How does a small protein grip a surface that is partly oily and partly charged? This site on a bacterial peptidase S24/S26A/S26B/S26C domain-containing protein mixes aromatic rings and leucines with acidic side chains and polar backbone. Covering the greasy parts is generally favorable, but any polar group that loses its water needs a new partner.

The target sequence is: METLVVFAEPIENFVKLPSLISAFSCGFGSPYDDGYEFHDVPESVAKKAKDGYVIEATGKSMEPVITEGDKLLIDHDLQPQKGDIIVAYLNGDFLIKTYKPVNGQTILLSQNMDYDPIVVNPEDNFQVLGVVIYNLKKINGRS

The starting design is a helical minibinder of 64 residues: QTILEAFRELLEKLGKKGSVNELIIAMFEIVKEYKKKGVDSEEIKKAVIEFLVAMFEILKKRRQ

Predicted starting complex, target first:
Amino acid sequence: METLVVFAEPIENFVKLPSLISAFSCGFGSPYDDGYEFHDVPESVAKKAKDGYVIEATGKSMEPVITEGDKLLIDHDLQPQKGDIIVAYLNGDFLIKTYKPVNGQTILLSQNMDYDPIVVNPEDNFQVLGVVIYNLKKINGRS
Amino acid sequence: QTILEAFRELLEKLGKKGSVNELIIAMFEIVKEYKKKGVDSEEIKKAVIEFLVAMFEILKKRRQ
């Protein structure tokens, strides 16, 4: 007996969420990008974030889980827990890292083992900006 | 009016009750306006970074 697709394709409404294309990378005001990109996100997915926003990942530090250009849904209302992937501000940088609190100290880990752990010190200007809840990765590059 | 003054007004107006999405959308509308006025892109980038830091601090305090 062949395994069948068990449910009909849903027709979903889409909501537009703003993307901070350049907020976590160089290039605000890029000639190819006005910084106003909105992404169509299925309403059922967008509703998973109580108060959410979208970012575009840059860099390789979270490979293979997150690759450059991935669109991520962030919920800023979630309290980070051990093992969550978070968006954070640290001393002038916006980072996407794995959150690891150890004995009252925050350690930020990369999924890419080529990147060293970051230890957050009491003097650092550090703020959690939200928890990554979805990677909205395009599988087949048809628009 | 400078872009920093515009961002400050935005935070005063919407910072107490606005959602993250509303604040980000309004920020981008201000960026679009000041790009049309010819403000340098490095000045805009610096202002946006300051706005985002301030915005998330306000949102964090509202949660408590």
């Amino acid at each position: 007996m062949e395994t069948l697709v068990v449910f009909a394709e849903p027709i979903e409404n889409f909501v537009k969420l703003p993307s901070l294309i350049s907020a976590f990378s160089c290039g605000f005001g890029s000639p190819y990008d006005d910084g106003y990109e909105f992404h169509d996100v299925p309403e059922s997915v967008a509703k998973k974030a109580k108060d959410g926003y979208v970012i575009e990942a840059t860099g390789k530090s979270m490979e293979p889980v997150i690759t450059e250009g991935d669109k991520l849904l962030i919920d800023h209302d979630l309290q980070p827990q051990k093992g969550d992937i978070i968006v954070a501000y640290l001393n002038g940088d916006f980072l996407i890292k794995t959150y690891k609190p150890v004995n009252g100290q925050t350690i930020l880990l990369s999924q890419n083992m080529d990147y060293d752990p970051i230890v957050v010190n009491p003097e650092d200007n550090f703020q959690v900006l939200g928890v990554v809840i979805y990677n909205l990765k395009k599988i087949n590059g048809r628009s | 009016q400078t872009i920093l003054e515009a961002f400050r007004e935005l935070l005063e107006k919407l910072g107490k009750k606005g959602s993250v999405n509303e604040l980000i959308i309004a920020m981008f509308e201000i960026v679009k306006e000041y790009k049309k006025k010819g403000v340098d892109s490095e000045e805009i980038k610096k202002a946006v970074i300051e706005f985002l830091v301030a915005m998330f601090e306000i949102l964090k305090k509202r949660r408590q």

All structures and binding effects here are computed rather than measured, so they may be mistaken. The starting design, which has no reliable predicted placement on the target, is the first lead. Each candidate makes its swaps in the current lead, and swaps always refer to binder residues.

## Arginine at 32

What does Lys32Arg do in the binder's second helix? The ranking stays about the same. One positive side chain replaces another, neither version docks convincingly, and the starting design remains the lead.

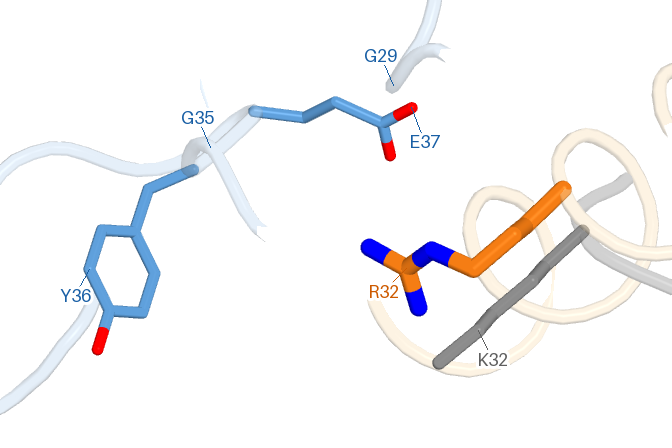
Lys32Arg near target Tyr36 and Glu37, with the old side chain gray, the new one orange and target residues blue. Each close-up shows one of several predicted models, with close polar atoms joined by dashes; some don't hold up in repeat predictions, and the text doesn't count them.

## Leucines at 32 and 56

How does Lys32Leu fare with Phe56Leu? This candidate ranks lower and is dropped. It removes a charge from helix 2 and an aromatic ring from helix 3, but with no dependable pose, contacts cannot explain the result.

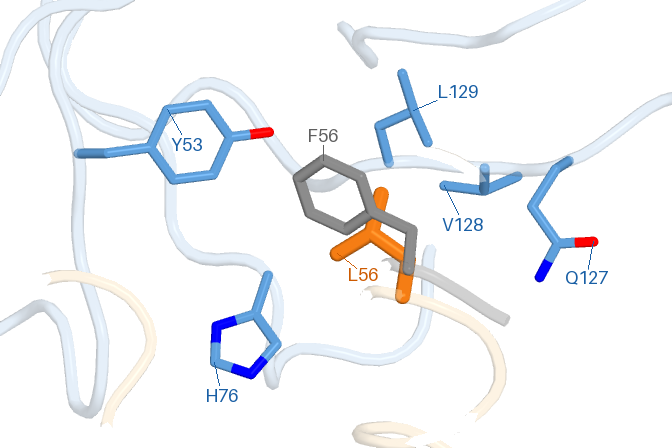
Phe56Leu beside target Tyr53, His76 and Leu129.

## Glutamine at 21

Does the extra methylene of Asn21Gln matter? It is predicted to strengthen binding. The binder now has a credible pose, with Gln21 in helix 2 resting on target Pro18 and hydrogen bonding to the backbone of target Gly52. Longer reach plausibly lets the amide find its partner. This becomes the current lead.

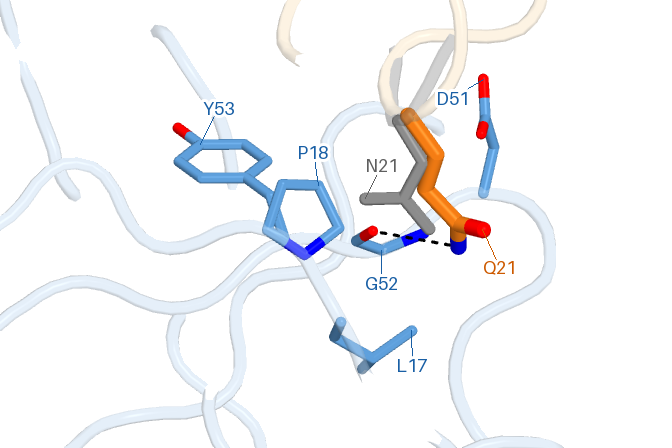
Asn21Gln with target Pro18, Asp51 and Gly52.

## Alanine at 20, glutamine at 28

What happens when helix 2 takes Val20Ala and Phe28Gln? The pair is expected to help, and both swaps are kept. Phe28 only grazed the target, whereas Gln28 hydrogen bonds to the backbones of target Ser19 and Glu37, suggesting that this stretch suits an amide better than a ring.

Ala20 gives up packing against target Asp51 and Tyr53, but keeps its backbone hydrogen bond to Asp51 and its contact with His76. Binder Gln21 and Leu52 also gain packing against target Asp51 and Phe94, respectively. Neither swap can take sole credit.

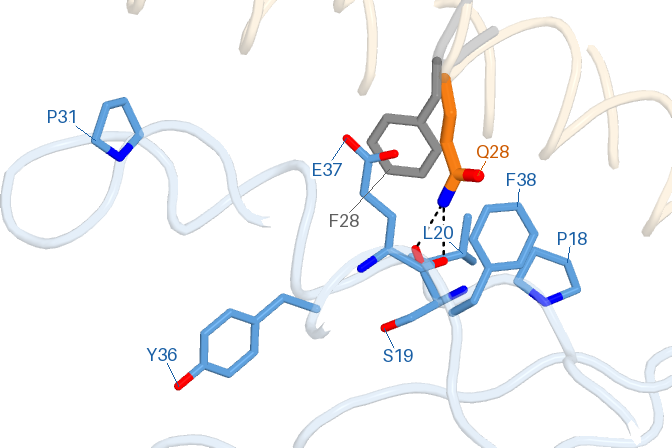
Phe28Gln among target Ser19, Tyr36 and Glu37.

## Serine at 20

What about adding a hydroxyl with Ala20Ser? The candidate ranks far lower, so alanine stays. Ala20 sits against target His76, while the serine version has no trustworthy placement. A polar group may be costly to bury there.

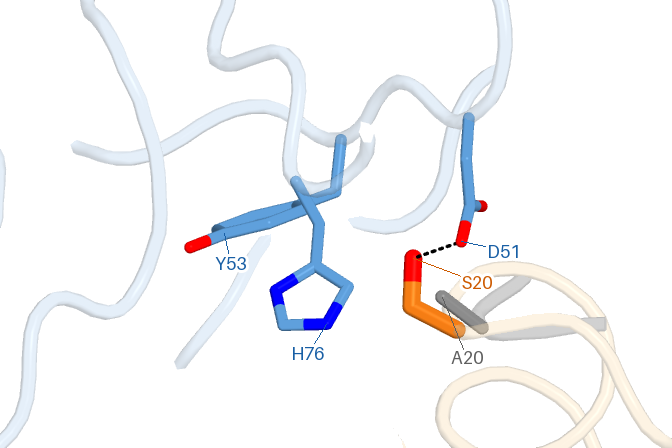
Ala20Ser next to target Asp51, Tyr53 and His76.

## Histidine at 63

How does Arg63His, at the end of helix 3, compare? It is expected to hurt and is set aside. Arginine hydrogen bonds to target His76 and forms a salt bridge with Asp77. The shorter, mostly neutral histidine manages only a hydrogen bond to Asp77.

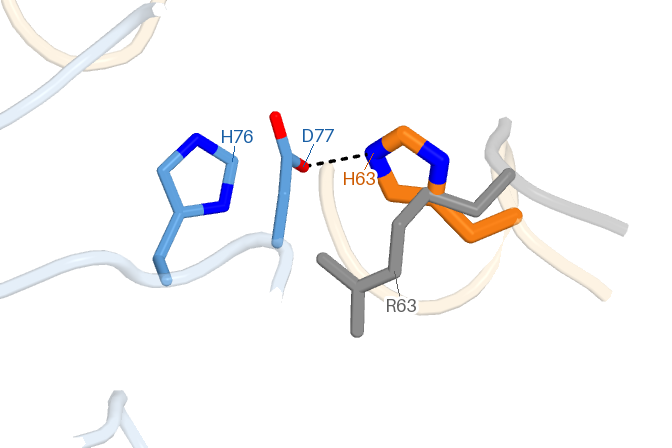
Arg63His beside target His76 and Asp77.

## Isoleucines at 27 and 52

What do Met27Ile and Leu52Ile do together? They are predicted to weaken binding, and the lead stands. Binder position 27 still skims target Ala23, and position 52 still meets target Leu20, Phe24 and Phe94. Elsewhere, Gln28 gains packing against target Ala23 while Gln21 loses it against target Asp51. These shifts do not single out either swap.

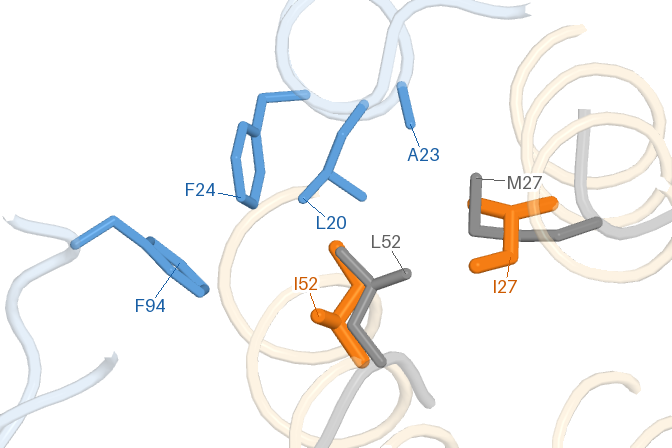
Leu52Ile and Met27Ile with target Leu20, Ala23, Phe24 and Phe94.

## Alanine at 48, leucine at 53

How does helix 3 respond to Val48Ala and Val53Leu? This candidate ranks higher and becomes the current lead. Ala48 still touches target Phe24. Leu53 keeps valine's contact with target Tyr89 and adds packing and a backbone hydrogen bond to Gln127. Binder Ile49 also reaches Tyr89, though Leu52 loses target Phe94. Redistributing the bulk may seat the helix better.

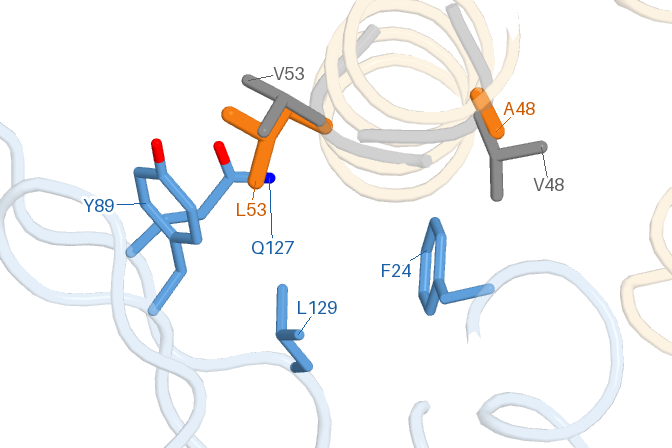
Val48Ala and Val53Leu against target Phe24, Tyr89 and Gln127.

## Leucine at 35

What is the effect of Lys35Leu in helix 2? Predicted binding weakens, so lysine stays. Lysine lies against target Phe28, whereas leucine just brushes Gly29. Binder Ala48 picks up that ring, but Ile49 and Leu53 lose their packing against target Tyr89 and Gln127, which may account for the decline.

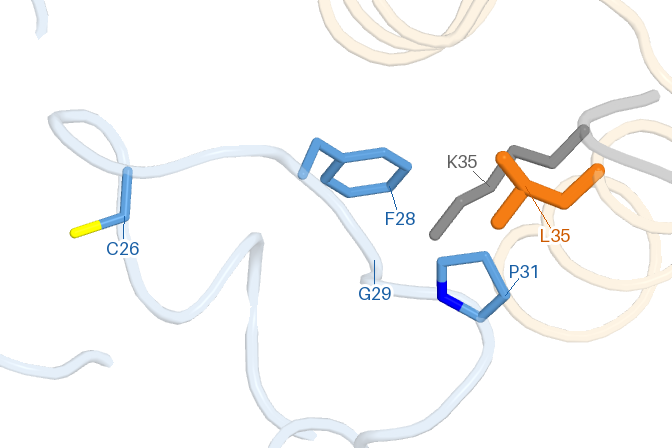
Lys35Leu near target Phe28 and Gly29.

## Tryptophan at 21

Where does Gln21Trp land? Far below the current lead. Glutamine fits against target Pro18, Asp51 and Gly52 and bonds to the Gly52 backbone. With tryptophan, no reliable pose emerges, perhaps because the bulky ring cannot reproduce that polar fit.

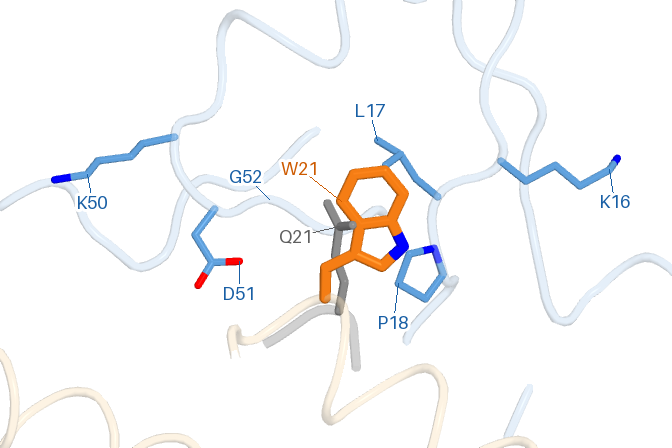
Gln21Trp among target Pro18, Asp51 and Gly52.

## Arginine at 35

Does Lys35Arg change anything? It leaves predicted binding about level and is not adopted. The contact moves from target Phe28 to Gly27. Since leucine fared worse, a long, flexible, positive side chain seems to suit this position.

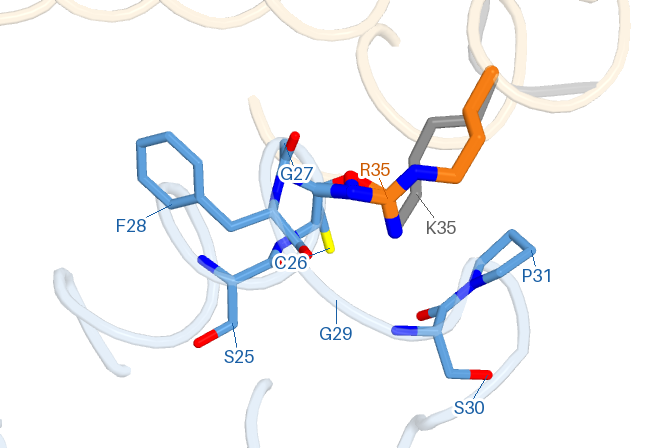
Lys35Arg alongside target Gly27 and Phe28.

## Asparagine at 63

And Arg63Asn? It ranks about even, so arginine stays. In this lead, Arg63 leans on target Asp77 and hydrogen bonds to Gln79 and the His76 backbone. Asparagine only bonds to Asp77, just as histidine did in an earlier lead, so the contacts do not explain their different outcomes.

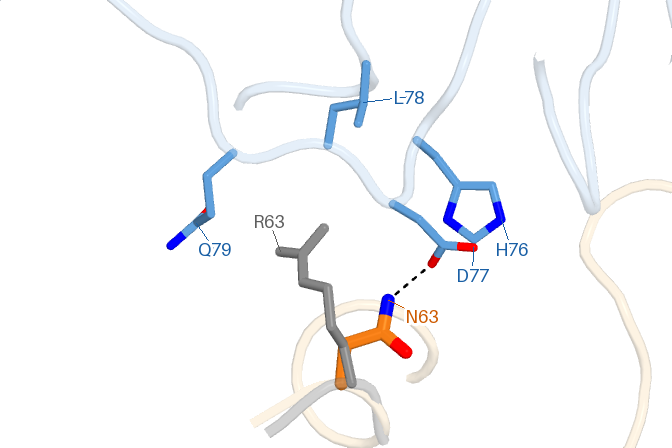
Arg63Asn with target His76, Asp77 and Gln79.

## Glutamate at 35, phenylalanine at 53

What comes of pairing Lys35Glu with Leu53Phe? The combination is expected to hurt badly and is discarded. In the lead, Lys35 meets target Phe28 and Leu53 meets target Tyr89 and Gln127, but this candidate cannot be placed with confidence. The reversed charge, the larger ring or both could be responsible.

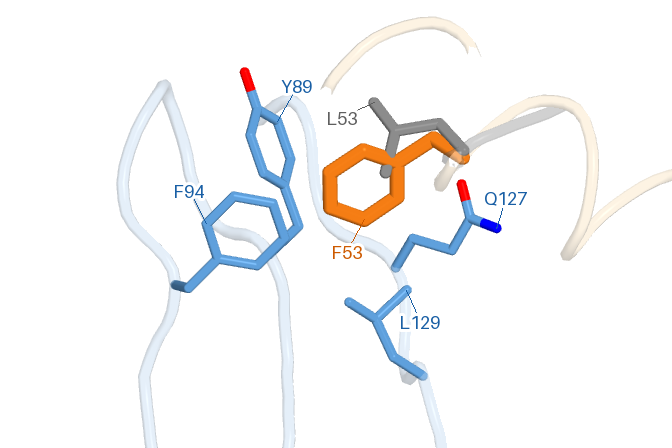
Leu53Phe, laid onto the earlier design's pose, near target Tyr89, Phe94 and Gln127.

## Arginine at 21

How does Gln21Arg perform? It is predicted to weaken binding greatly, and glutamine remains. Arginine touches target Leu17 and Pro18 and keeps the backbone bond to Asp51, but loses the bond to Gly52. Binder Ile49 and Leu53 also lose packing against target Tyr89 and Gln127. Asparagine, tryptophan and arginine all trail glutamine, suggesting that both length and amide chemistry count.

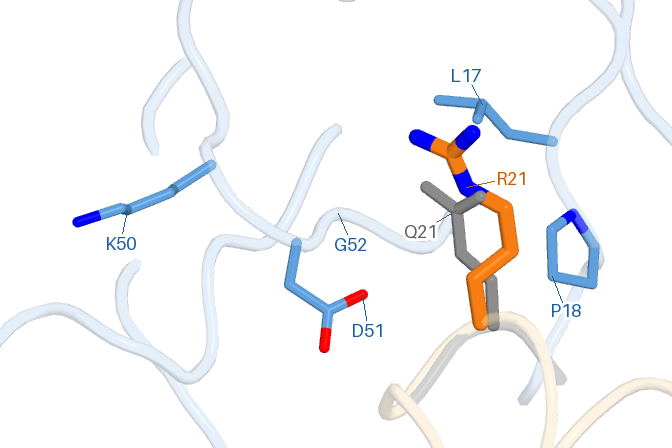
Gln21Arg beside target Leu17, Pro18, Asp51 and Gly52.

## Isoleucine at 19

What does Ser19Ile do in the binder loop before helix 2? The ranking falls steeply, and the swap is dropped. Serine makes only glancing contact with target Asp51, which hardly explains why the isoleucine version lacks a reliable pose. Serine often caps the start of a helix, so the cost may lie in the binder's own shape.

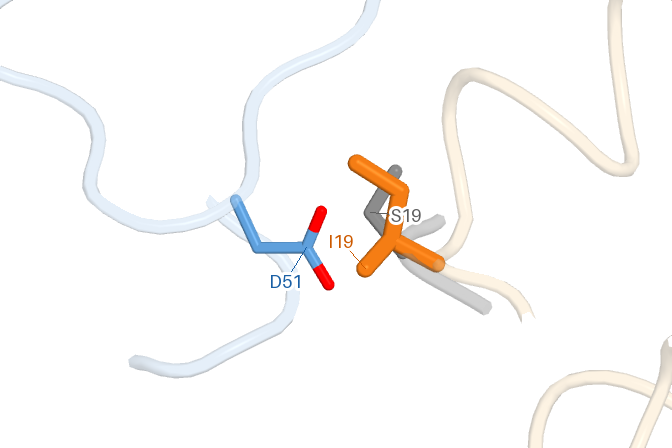
Ser19Ile next to target Asp51.

## Isoleucine at 52

What about Leu52Ile on its own? It is expected to help and joins the current lead. Leucine touches target Leu20 and Phe24, while isoleucine, branching closer to the backbone, touches Leu20 and Phe94. That shape may fit the hydrophobic patch better. The earlier pairing differed both in carrying Met27Ile and in having valines at 48 and 53, so either difference could explain the contrast.

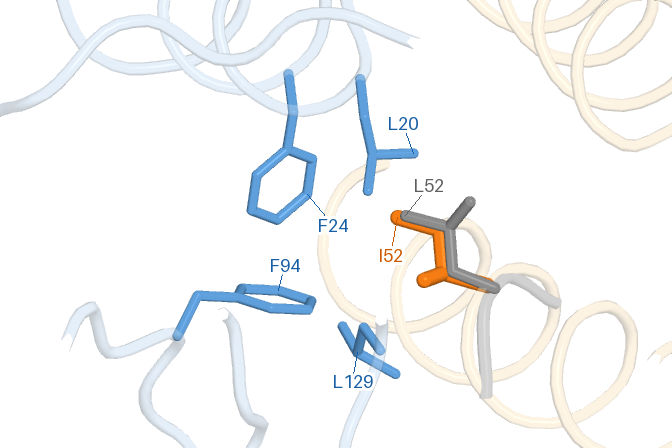
Leu52Ile among target Leu20, Phe24 and Phe94.

## Glutamate at 20, asparagine at 28

How do Ala20Glu and Gln28Asn fare together? They rank much lower and are left behind. No dependable pose remains. Glutamate puts a negative charge where alanine sat beside target Asp51, and asparagine may be too short for glutamine's bonds to the target's Ser19 and Glu37 backbones. The two effects cannot be separated.

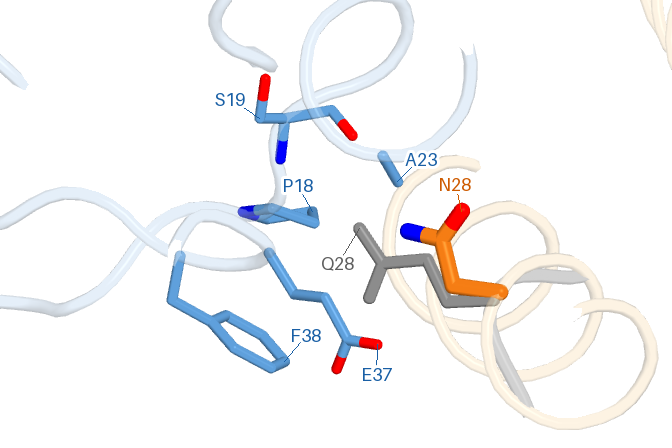
Gln28Asn, overlaid on the earlier design's pose, with target Ser19 and Glu37.

## Glutamate at 45, valine at 56

What follows from Lys45Glu with Phe56Val in helix 3? Predicted binding drops sharply, leaving the lead unchanged. Position 45 keeps target Phe24 but loses Phe28. Binder Phe56 spans target Leu20, Tyr53, His76 and Leu129, whereas valine reaches only Gln127 and Leu129. Lost packing is a plausible cause, though either swap could dominate.

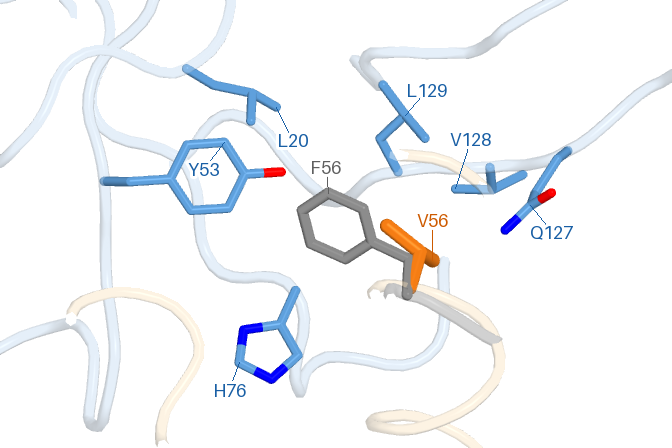
Phe56Val with target Leu20, Tyr53, His76, Gln127 and Leu129.

## What this target wants

The best design carries Val20Ala, Asn21Gln, Phe28Gln, Val48Ala, Leu52Ile and Val53Leu. It ranks far above the start and has a confidently predicted interface.

Its sequence is: QTILEAFRELLEKLGKKGSAQELIIAMQEIVKEYKKKGVDSEEIKKAAIEFILAMFEILKKRRQ

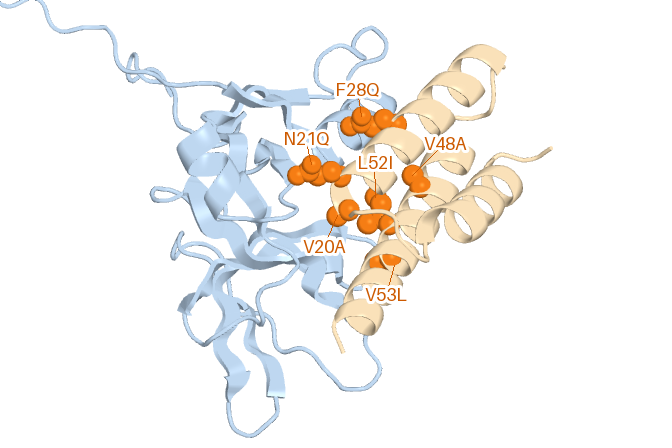
The final complex, with the target pale blue, the binder pale orange and side chains that differ from the start as orange spheres.

On helix 2, the predictions favor a small nonpolar residue at 20 and glutamines at 21 and 28 that reach the target's backbone. Between the glutamines, binder Ile24 and Ile25 cover target Pro18, and farther along Lys32 forms a salt bridge with target Glu37.

On helix 3, they favor carefully sized hydrophobic side chains: Ala48 against target Phe24, Ile49 and Leu53 against target Tyr89, Ile52 against target Leu20 and Phe94, and Phe56 across target Leu20, Tyr53, His76 and Leu129. The evidence for binder positions 28, 48, 53 and 56 comes only from paired swaps.

There is some latitude at 35, for lysine or arginine but not leucine, and at 63, for arginine or asparagine but not histidine. The predictions argue against isoleucine at 19, polar residues at 20 and bulky replacements at 21. Less certainly, they also discourage reversing the charge at 35 or 45, shortening 28, enlarging 53 to a ring or shrinking 56.